The target is RimM from Synechococcus sp., a factor that helps the small ribosomal subunit mature. The site lies mainly on strands and loops, where exposed backbone and nonpolar side chains sit among acidic residues.

Target sequence: MADEFLVVGQVVAAQGLKGEVRILPASDFPQRFTEPGSRWLRRRGHNEQQVQLLSGRQLPGKELFVVRFEGINDRTAAESLVHQEFLVAADDIPELEDGEFHVRDLQGLSVRLDTESDPIGVVVDLHHGGNDLLEIELKADGRRCLVPFVDAIVPQVELEEGWLLITPPKGLLDG

Starting design, an 81-residue minibinder: SSIGPYDRLRRATGPEDAAEAILGVLEYLKRRLREEPGSELLRRSIRWLEEYVEEVLEEVRKEDEEAYRRLKRRLDRIKRQ

The predicted pose of the binder on its target:
């Protein structure tokens, strides 16, 4: 029950007079805010309530989305939704493009220098601040290393077997 | 900082894509270093990446001189931060 839904944004304001709301996204899949279909709203400490997303658009030059829900037809109704969490079904997993991975699938992977050797570390964190970066904890001494997620350094990711291969240039693992 | 509002990562492929990715990482790490100025991990990572991306940019130059110039200017700005 607790993992049935995923929070992907928050209603932050009413938009205009006709029931639209502004959503601050916590997901980088814009379809979650624009494609019609079932969604959920939740006040903290309360149960989820299903709503139907009718439409949505991203504000030009901003991260916010403006969306319309079925039955929310004026500003008063829209204002009543402010502060609610915006959720999707947890099993509604967007399709990945080639070279993309879910955060949850990369965290915890074993790290190998050779496809046939024992792991030398584990992915302990991921960073997405300017582009994607792996934080690896080395098995030998517990040191942390920041590894760019680029094919020259991370040529192979084996999700079903639970590991990834790195070919680190000199000095990468020292630091 | 862990990934909070994003739930996917993308592996960069090829020299130009890798250079753009690493420059973005450098901008991110420098912001984090301002928040955590005593972090040796961040300082070493920035130093290493600034050197490594020069090597990647040389690979970019072999194929696309205009992309190299654009990315090199970006790197130079980052180094001045």
């Amino acid at each position: 029950m607790a993992d049935e839904f995923l929070v992907v944004g928050q209603v932050v304001a009413a938009q205009g007079l006709k029931g639209e709301v502004r959503i601050l996204p916590a997901s980088d899949f814009p379809q979650r805010f624009t494609e019609p279909g079932s969604r959920w709203l939740r006040r903290r400490g309360h149960n989820e309530q299903q709503v139907q997303l009718l439409s949505g658009r991203q504000l030009p030059g901003k991260e916010l989305f403006v969306v319309r829900f079925e039955g929310i037809n004026d500003r008063t109704a829209a204002e009543s939704l402010v502060h609610q969490e915006f959720l999707v079904a947890a099993d509604d997993i967007p399709e990945l493009e080639d070279g993309e991975f879910h955060v949850r699938d990369l965290q915890g992977l074993s790290v190998r220098l050779d496809t046939e050797s024992d792991p030398i570390g584990v992915v302990v964190d991921l960073h997405h601040g300017g582009n994607d970066l792996l934080e690896i904890e080395l098995k030998a001494d517990g040191r942390r290393c920041l590894v760019p997620f680029v094919d020259a350094i991370v040529p192979q990711v084996e999700l079903e077997e639970g590991w990834l291969l790195i070919t680190p240039p000199k000095g990468l693992l020292d630091g | 900082s862990s990934i909070g509002p994003y739930d996917r990562l993308r592996r960069a492929t090829g020299p130009e894509d890798a250079a753009e990715a690493i420059l973005g990482v450098l901008e991110y790490l420098k912001r984090r270093l301002r928040e955590e100025p005593g972090s040796e991990l961040l300082r070493r990572s920035i130093r290493w990446l600034e050197e490594y991306v020069e090597e990647v940019l040389e690979e970019v130059r072999k194929e696309d001189e205009e992309a190299y110039r654009r990315l090199k200017r970006r790197l130079d700005r980052i180094k001045r931060q």

Every structure and effect described here comes from computer prediction rather than measurement. All substitutions are in the binder, and each design is compared with the working design, the best so far.

## Design 1

What do G4R, R10A and R11Q do? On the target, Gly4 grazes Ala26, Arg10 touches Glu100 and Asp132, and Arg11 lies along Phe149, Val150, Asp151 and Val154.

Result: This is expected to be a weaker binder. The pose shifts and Arg4 forms a salt bridge with target Asp132, but Gln11 touches only Asp151. Losing Arg11's broad contact may outweigh the new charge pair.

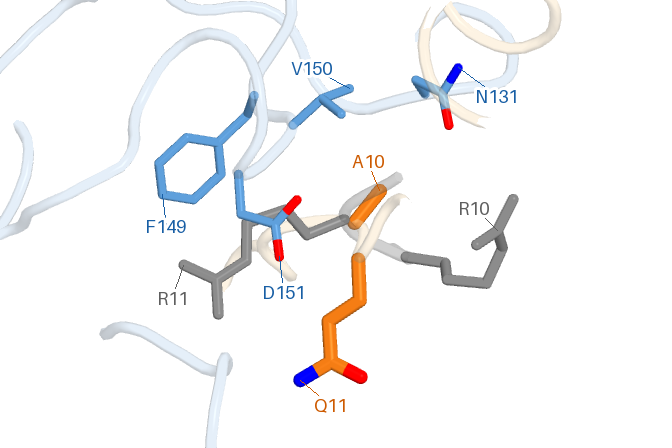
R10A and R11Q near target Phe149, Val150 and Asp151, with old side chains gray, new ones orange and target residues blue. Each close-up shows one of several predicted models, with close polar atoms joined by dashes; a bond that most other predictions lack is treated as absent in the text.

## Design 2

How does Y6W fare, given that Tyr6 only brushes target Asp28?

Result: The design is expected to be a comparable binder. Trp6 reaches target Ile93, His102 and Arg104, but the larger ring brings no predicted benefit.

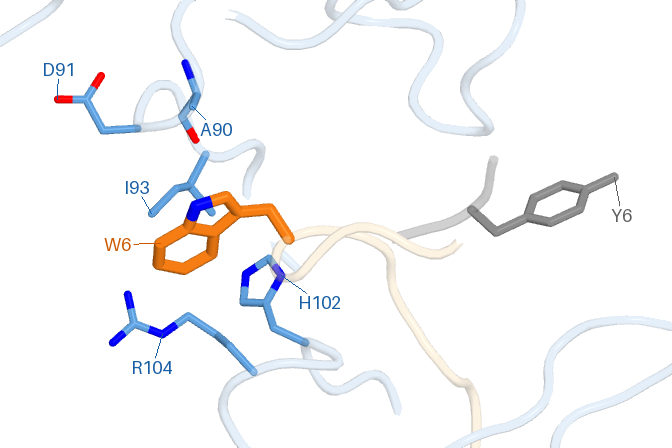
Y6W with target Ile93, His102 and Arg104.

## Design 3

What about S1N, Y6Q and L29V? Ser1 has no lasting contact, Tyr6 grazes target Asp28, and Leu29 rests on target Leu133 and Leu146.

Result: Predicted binding hardly changes. Gln6 hydrogen-bonds to target Arg32. The shorter Val29 nearly loses its partners, but binder Tyr28 now meets Leu133, perhaps compensating.

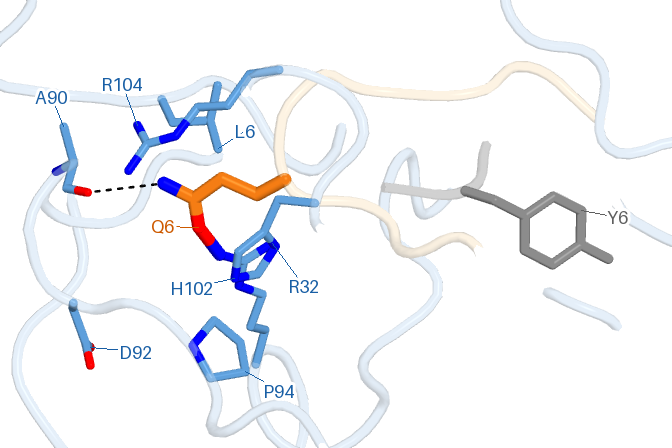
Y6Q with target Arg32, His102 and Arg104.

## Design 4

What follows from S2K, R8A and L49W? Ser2 is free of the target, Arg8 forms salt bridges with its Asp28 and Glu100, and Leu49 sits on its Pro148.

Result: A much weaker binder is expected, and its placement is too uncertain to read contacts. Lost charge pairing or crowding by tryptophan could be responsible.

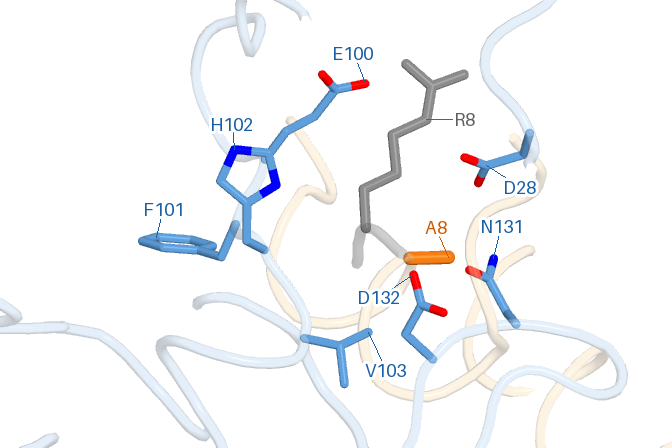
R8A laid onto the earlier pose, near target Asp28 and Glu100.

## Design 5

How do I3T, L9E and R44Y compare? On the target, Ile3 touches Val103 and Leu126 through His128, Leu9 nestles among Val103, Leu106, Leu126, Asp132 and Phe149, and Arg44 meets Gly175.

Result: The prediction is essentially unchanged. Thr3 moves to target Val7, and Tyr44 adds a hydrogen bond to target Gly171. Glu9 keeps leucine's contacts despite the like charge of Asp132, and its retained backbone bond to target Phe101 may explain the tolerance.

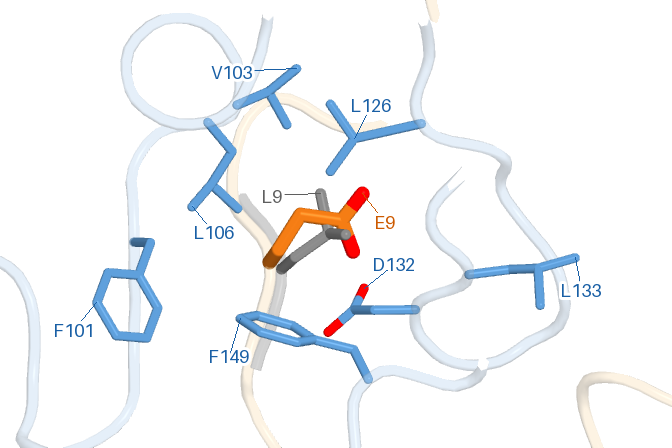
L9E among target Phe101, Val103, Asp132 and Phe149.

## Design 6

What happens with S1H, P5A and V25Y? Of the original residues, only Val25 steadily touches the target, at Asn131 and Leu133.

Result: This is expected to be a far weaker binder, with no reliable docking arrangement. Tyrosine may be too large for valine's place, though the other substitutions could contribute.

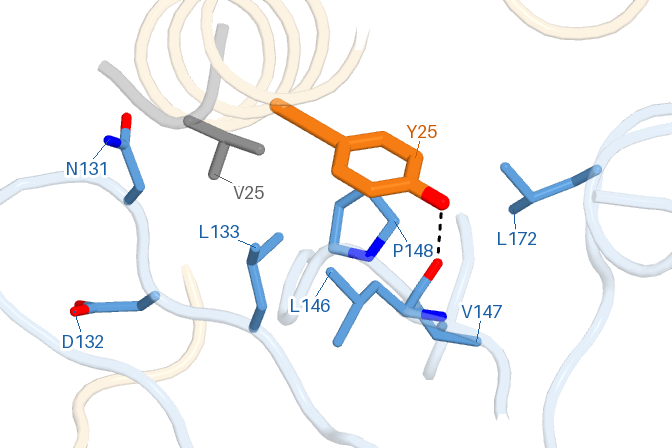
V25Y near target Asn131, Leu133 and Pro148.

## Design 7

What if L9E comes with I22H and S45G? Leu9 occupies the largely nonpolar patch around target Val103, Ile22 rests on target Pro148, and Ser45 on target Leu146.

Result: A much weaker binder is predicted. His22 touches Pro148 and Val150, Gly45 loses its contact, and binder Leu49 leaves Pro148. Since design 5 tolerates L9E, the likelier causes are a polar ring in nonpolar packing or a helix-loosening glycine.

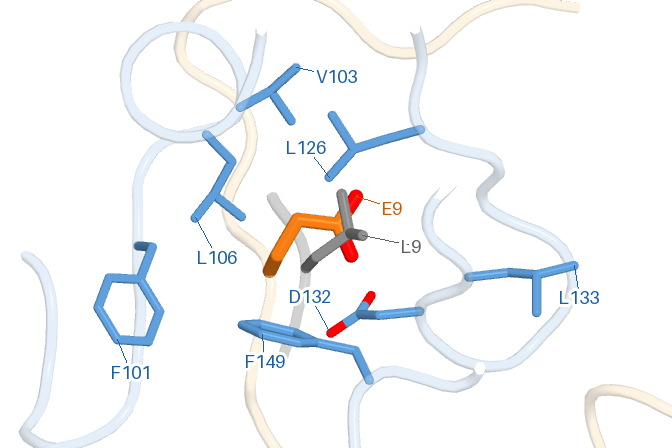
L9E with target Val103, Leu126, Asp132 and Phe149.

## Design 8

How do R11L, G14V and R32A fare? On the target, Arg11 hydrogen-bonds to the backbone of Val154 and Pro155, Gly14's backbone bonds to Asp151, and binder Arg32 grazes His127.

Result: The expected binder is far weaker. Leu11 still lies along target Phe149 through Asp151 but cannot make arginine's side-chain hydrogen bonds, while Val14 and Ala32 make no lasting contact. The lost polar anchoring plausibly matters.

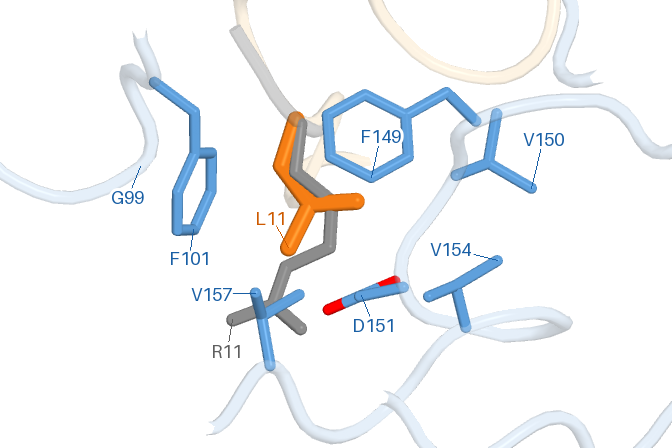
R11L beside target Phe149, Val150, Asp151 and Val154.

## Design 9

What do D7A, R10A and W48V do? On the target, Asp7 pairs with Arg32 but sits near the like-charged Asp28, Arg10 touches Glu100 and Asp132, and Trp48 covers Pro169, Gly171 and Leu172.

Result: This is expected to be a stronger binder, and all three substitutions enter the working design. Ala7 keeps a backbone bond to target Val103, Ala10 still touches Glu100, and Val48 retains tryptophan's packing partners. Relief of repulsion from Asp28 is plausible, but no substitution can be credited alone.

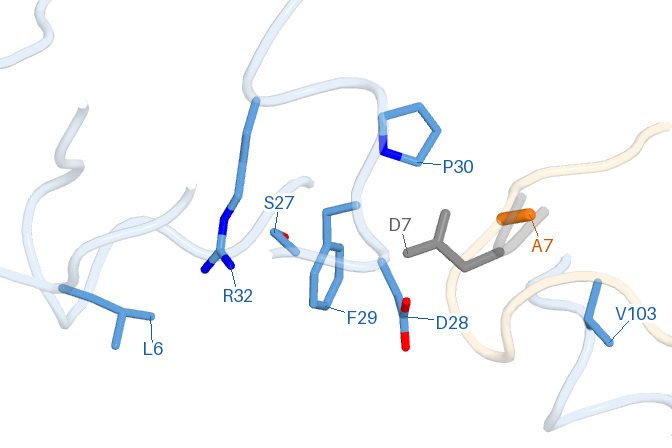
D7A near target Asp28, Arg32 and Val103.

## Design 10

What does R8F do, now that Arg8 touches target Leu96 and forms a salt bridge with Glu100?

Result: The design is expected to be a similar binder. Phe8 lies against target Pro30, Leu96 and Glu100, so ring packing may make up for the salt bridge.

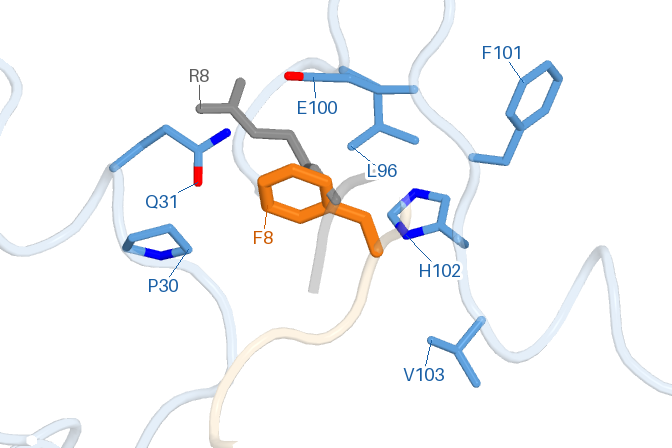
R8F with target Pro30, Leu96 and Glu100.

## Design 11

What about S2N, R44K and D76E? Ser2 skims target Asp125 and Leu126, Arg44 bonds to target Asp174's backbone near the like-charged Arg143, and Asp76 has no steady contact.

Result: Expected binding stays level. Lys44 preserves both the charge and the bond, adding another to target Leu172, while Asn2 and Glu76 stay clear of the target.

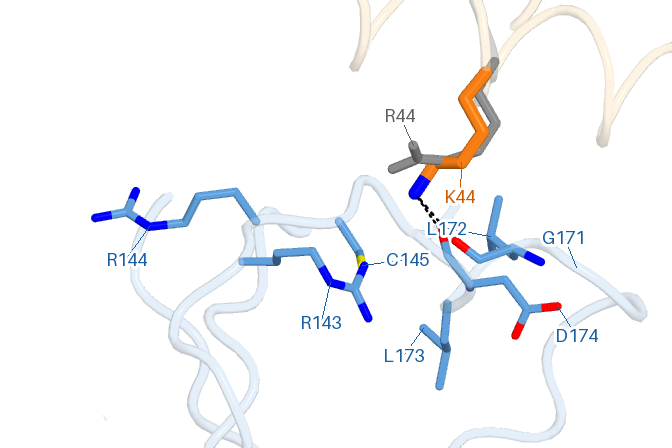
R44K near target Arg143, Leu172 and Asp174.

## Design 12

How does R44I alone fare, removing the side chain that lies between target Arg143 and Asp174?

Result: An equivalent binder is expected. Ile44 touches only target Gly175. Either the lost repulsion and lost hydrogen bond cancel, or this position contributes little.

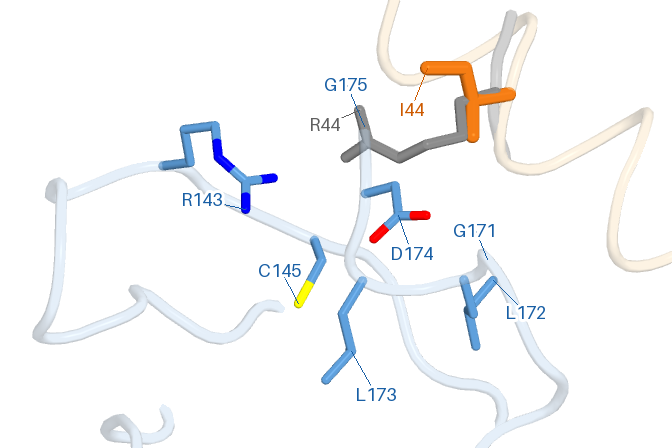
R44I with target Arg143, Asp174 and Gly175.

## Design 13

What comes of P5W, where Pro5 touches target Asp28 and pairs with the backbone of Val103 and Arg104?

Result: Predicted strength is about the same. Trp5 keeps the Asp28 contact and the Val103 bond, and its bulk finds no new partner.

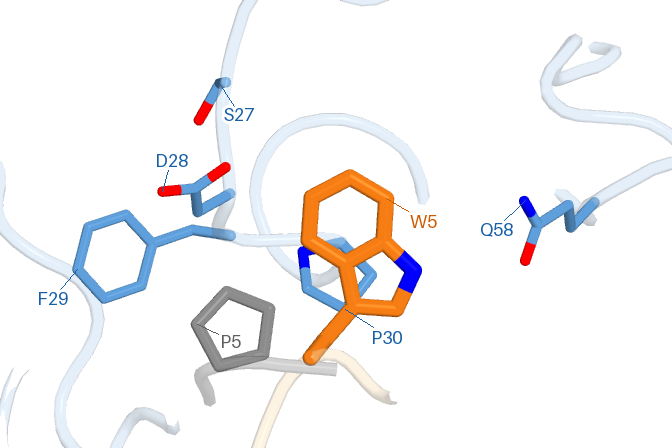
P5W near target Asp28, Phe29 and Pro30.

## Design 14

How do R11L, R44N and Y52I compare? On the target, Arg11 reaches from Phe149 to Pro155, Arg44 bonds to Asp174, and Tyr52 covers Ile153 and Pro169.

Result: This is expected to be a much weaker binder. The pose moves, leaving Leu11 on target Asp151 alone, Asn44 on Gly175, and Ile52 on Pro169 and Leu172. Position 44 tolerates other changes, so suspicion falls on 11 and 52.

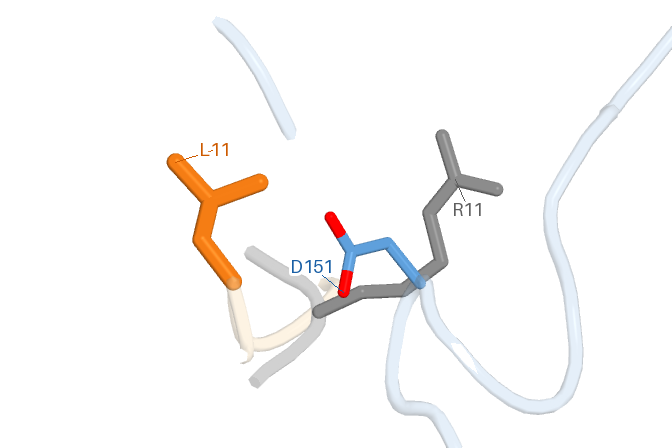
R11L beside target Asp151.

## Design 15

What does R8Y do in place of Arg8's contacts with target Leu96 and Glu100?

Result: No real change in binding is expected. Tyr8 keeps both neighbors and adds target Phe29, again suggesting that a ring can stand in for the charge.

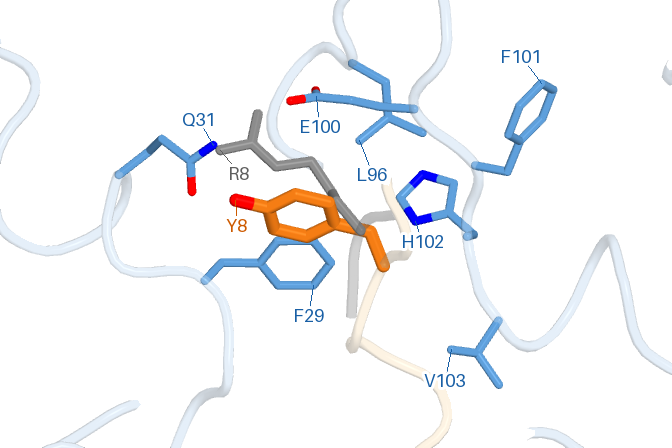
R8Y with target Phe29, Leu96 and Glu100.

## Design 16

What happens with A18L, given that Ala18 now scarcely reaches target Val150?

Result: A stronger binder is expected, and A18L joins the working design. Leu18 packs against target Val150 and Ala152, probably burying nonpolar surface that alanine is too short to cover.

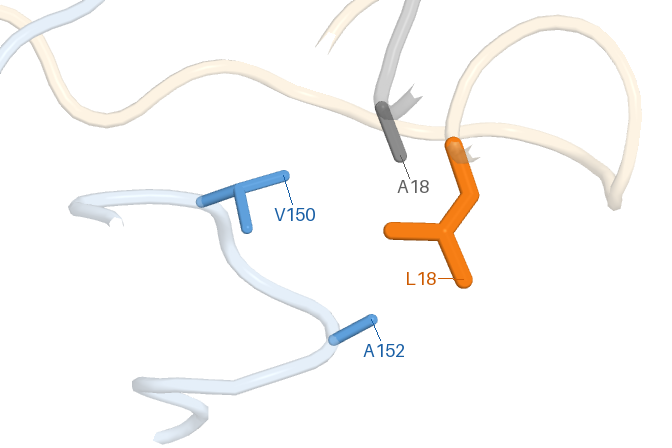
A18L with target Val150 and Ala152.

## Design 17

How does A21P fare, where Ala21 lightly touches target Asn131 and Val150?

Result: It is expected to be neither a stronger nor a weaker binder. Pro21 meets both residues more fully, but binder Val25 loses target Pro148, perhaps offsetting the gain.

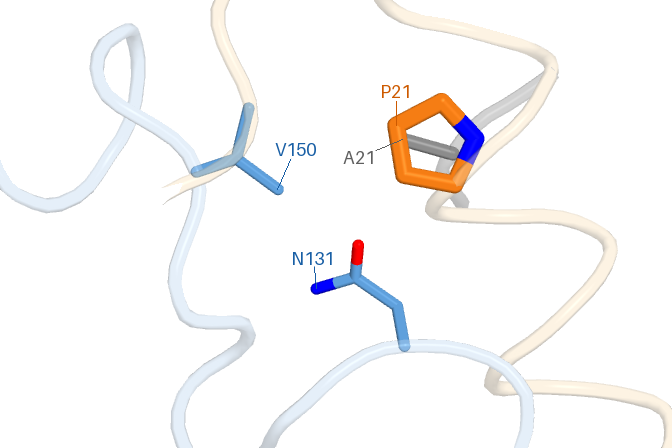
A21P with target Asn131 and Val150.

## What the target favors

Design 16 is the best overall, carrying D7A, R10A, A18L and W48V, and is expected to be a stronger binder than the start.

Final sequence: SSIGPYARLARATGPEDLAEAILGVLEYLKRRLREEPGSELLRRSIRVLEEYVEEVLEEVRKEDEEAYRRLKRRLDRIKRQ

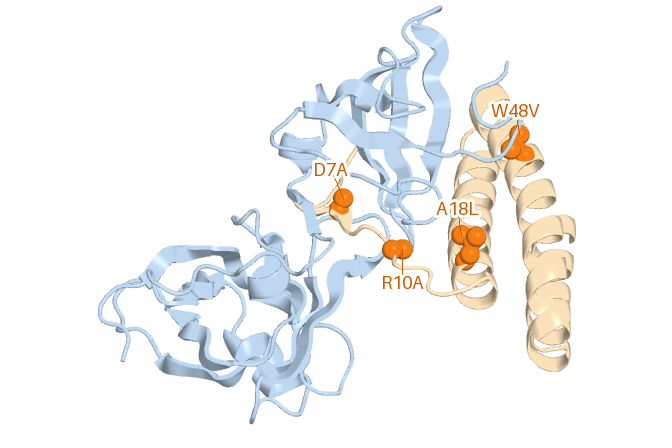
The final complex, with the target pale blue, the binder pale orange and substituted side chains as orange spheres.

The predictions favor an extended binder segment that pairs with the target's backbone. In the final model, binder Pro5, Ala7 and Leu9 bond to target Val103, Phe101 and Gly99, and Ala10 to Phe149 and Asp151. This pairing sits two residues earlier along the binder than at the start, so its exact alignment is uncertain. Alanine suits positions 7 and 10, at least alongside Val48, while position 8 accepts arginine or an aromatic ring.

On the helices, the predictions favor mostly medium-sized nonpolar side chains. Leu18, the only isolated gain, covers target Val150 and Ala152. Binder Ile22, Val25 and Leu49 surround target Pro148, Leu41 meets Leu146, Val48 meets Leu172, and the rings of Tyr28 and Tyr52 rest on His127 and Pro169. Positions 5, 6 and 44 tolerate variety without predicted gain.

Replacing Arg11 looks risky, since every design doing so is predicted to be weaker, although it makes no steady contact in the final model. The predictions also argue against bulky rings at 25 or 49, histidine at 22, glycine at 45 and possibly an acid facing target Asp28. Each of these cautions rests on substitutions made together.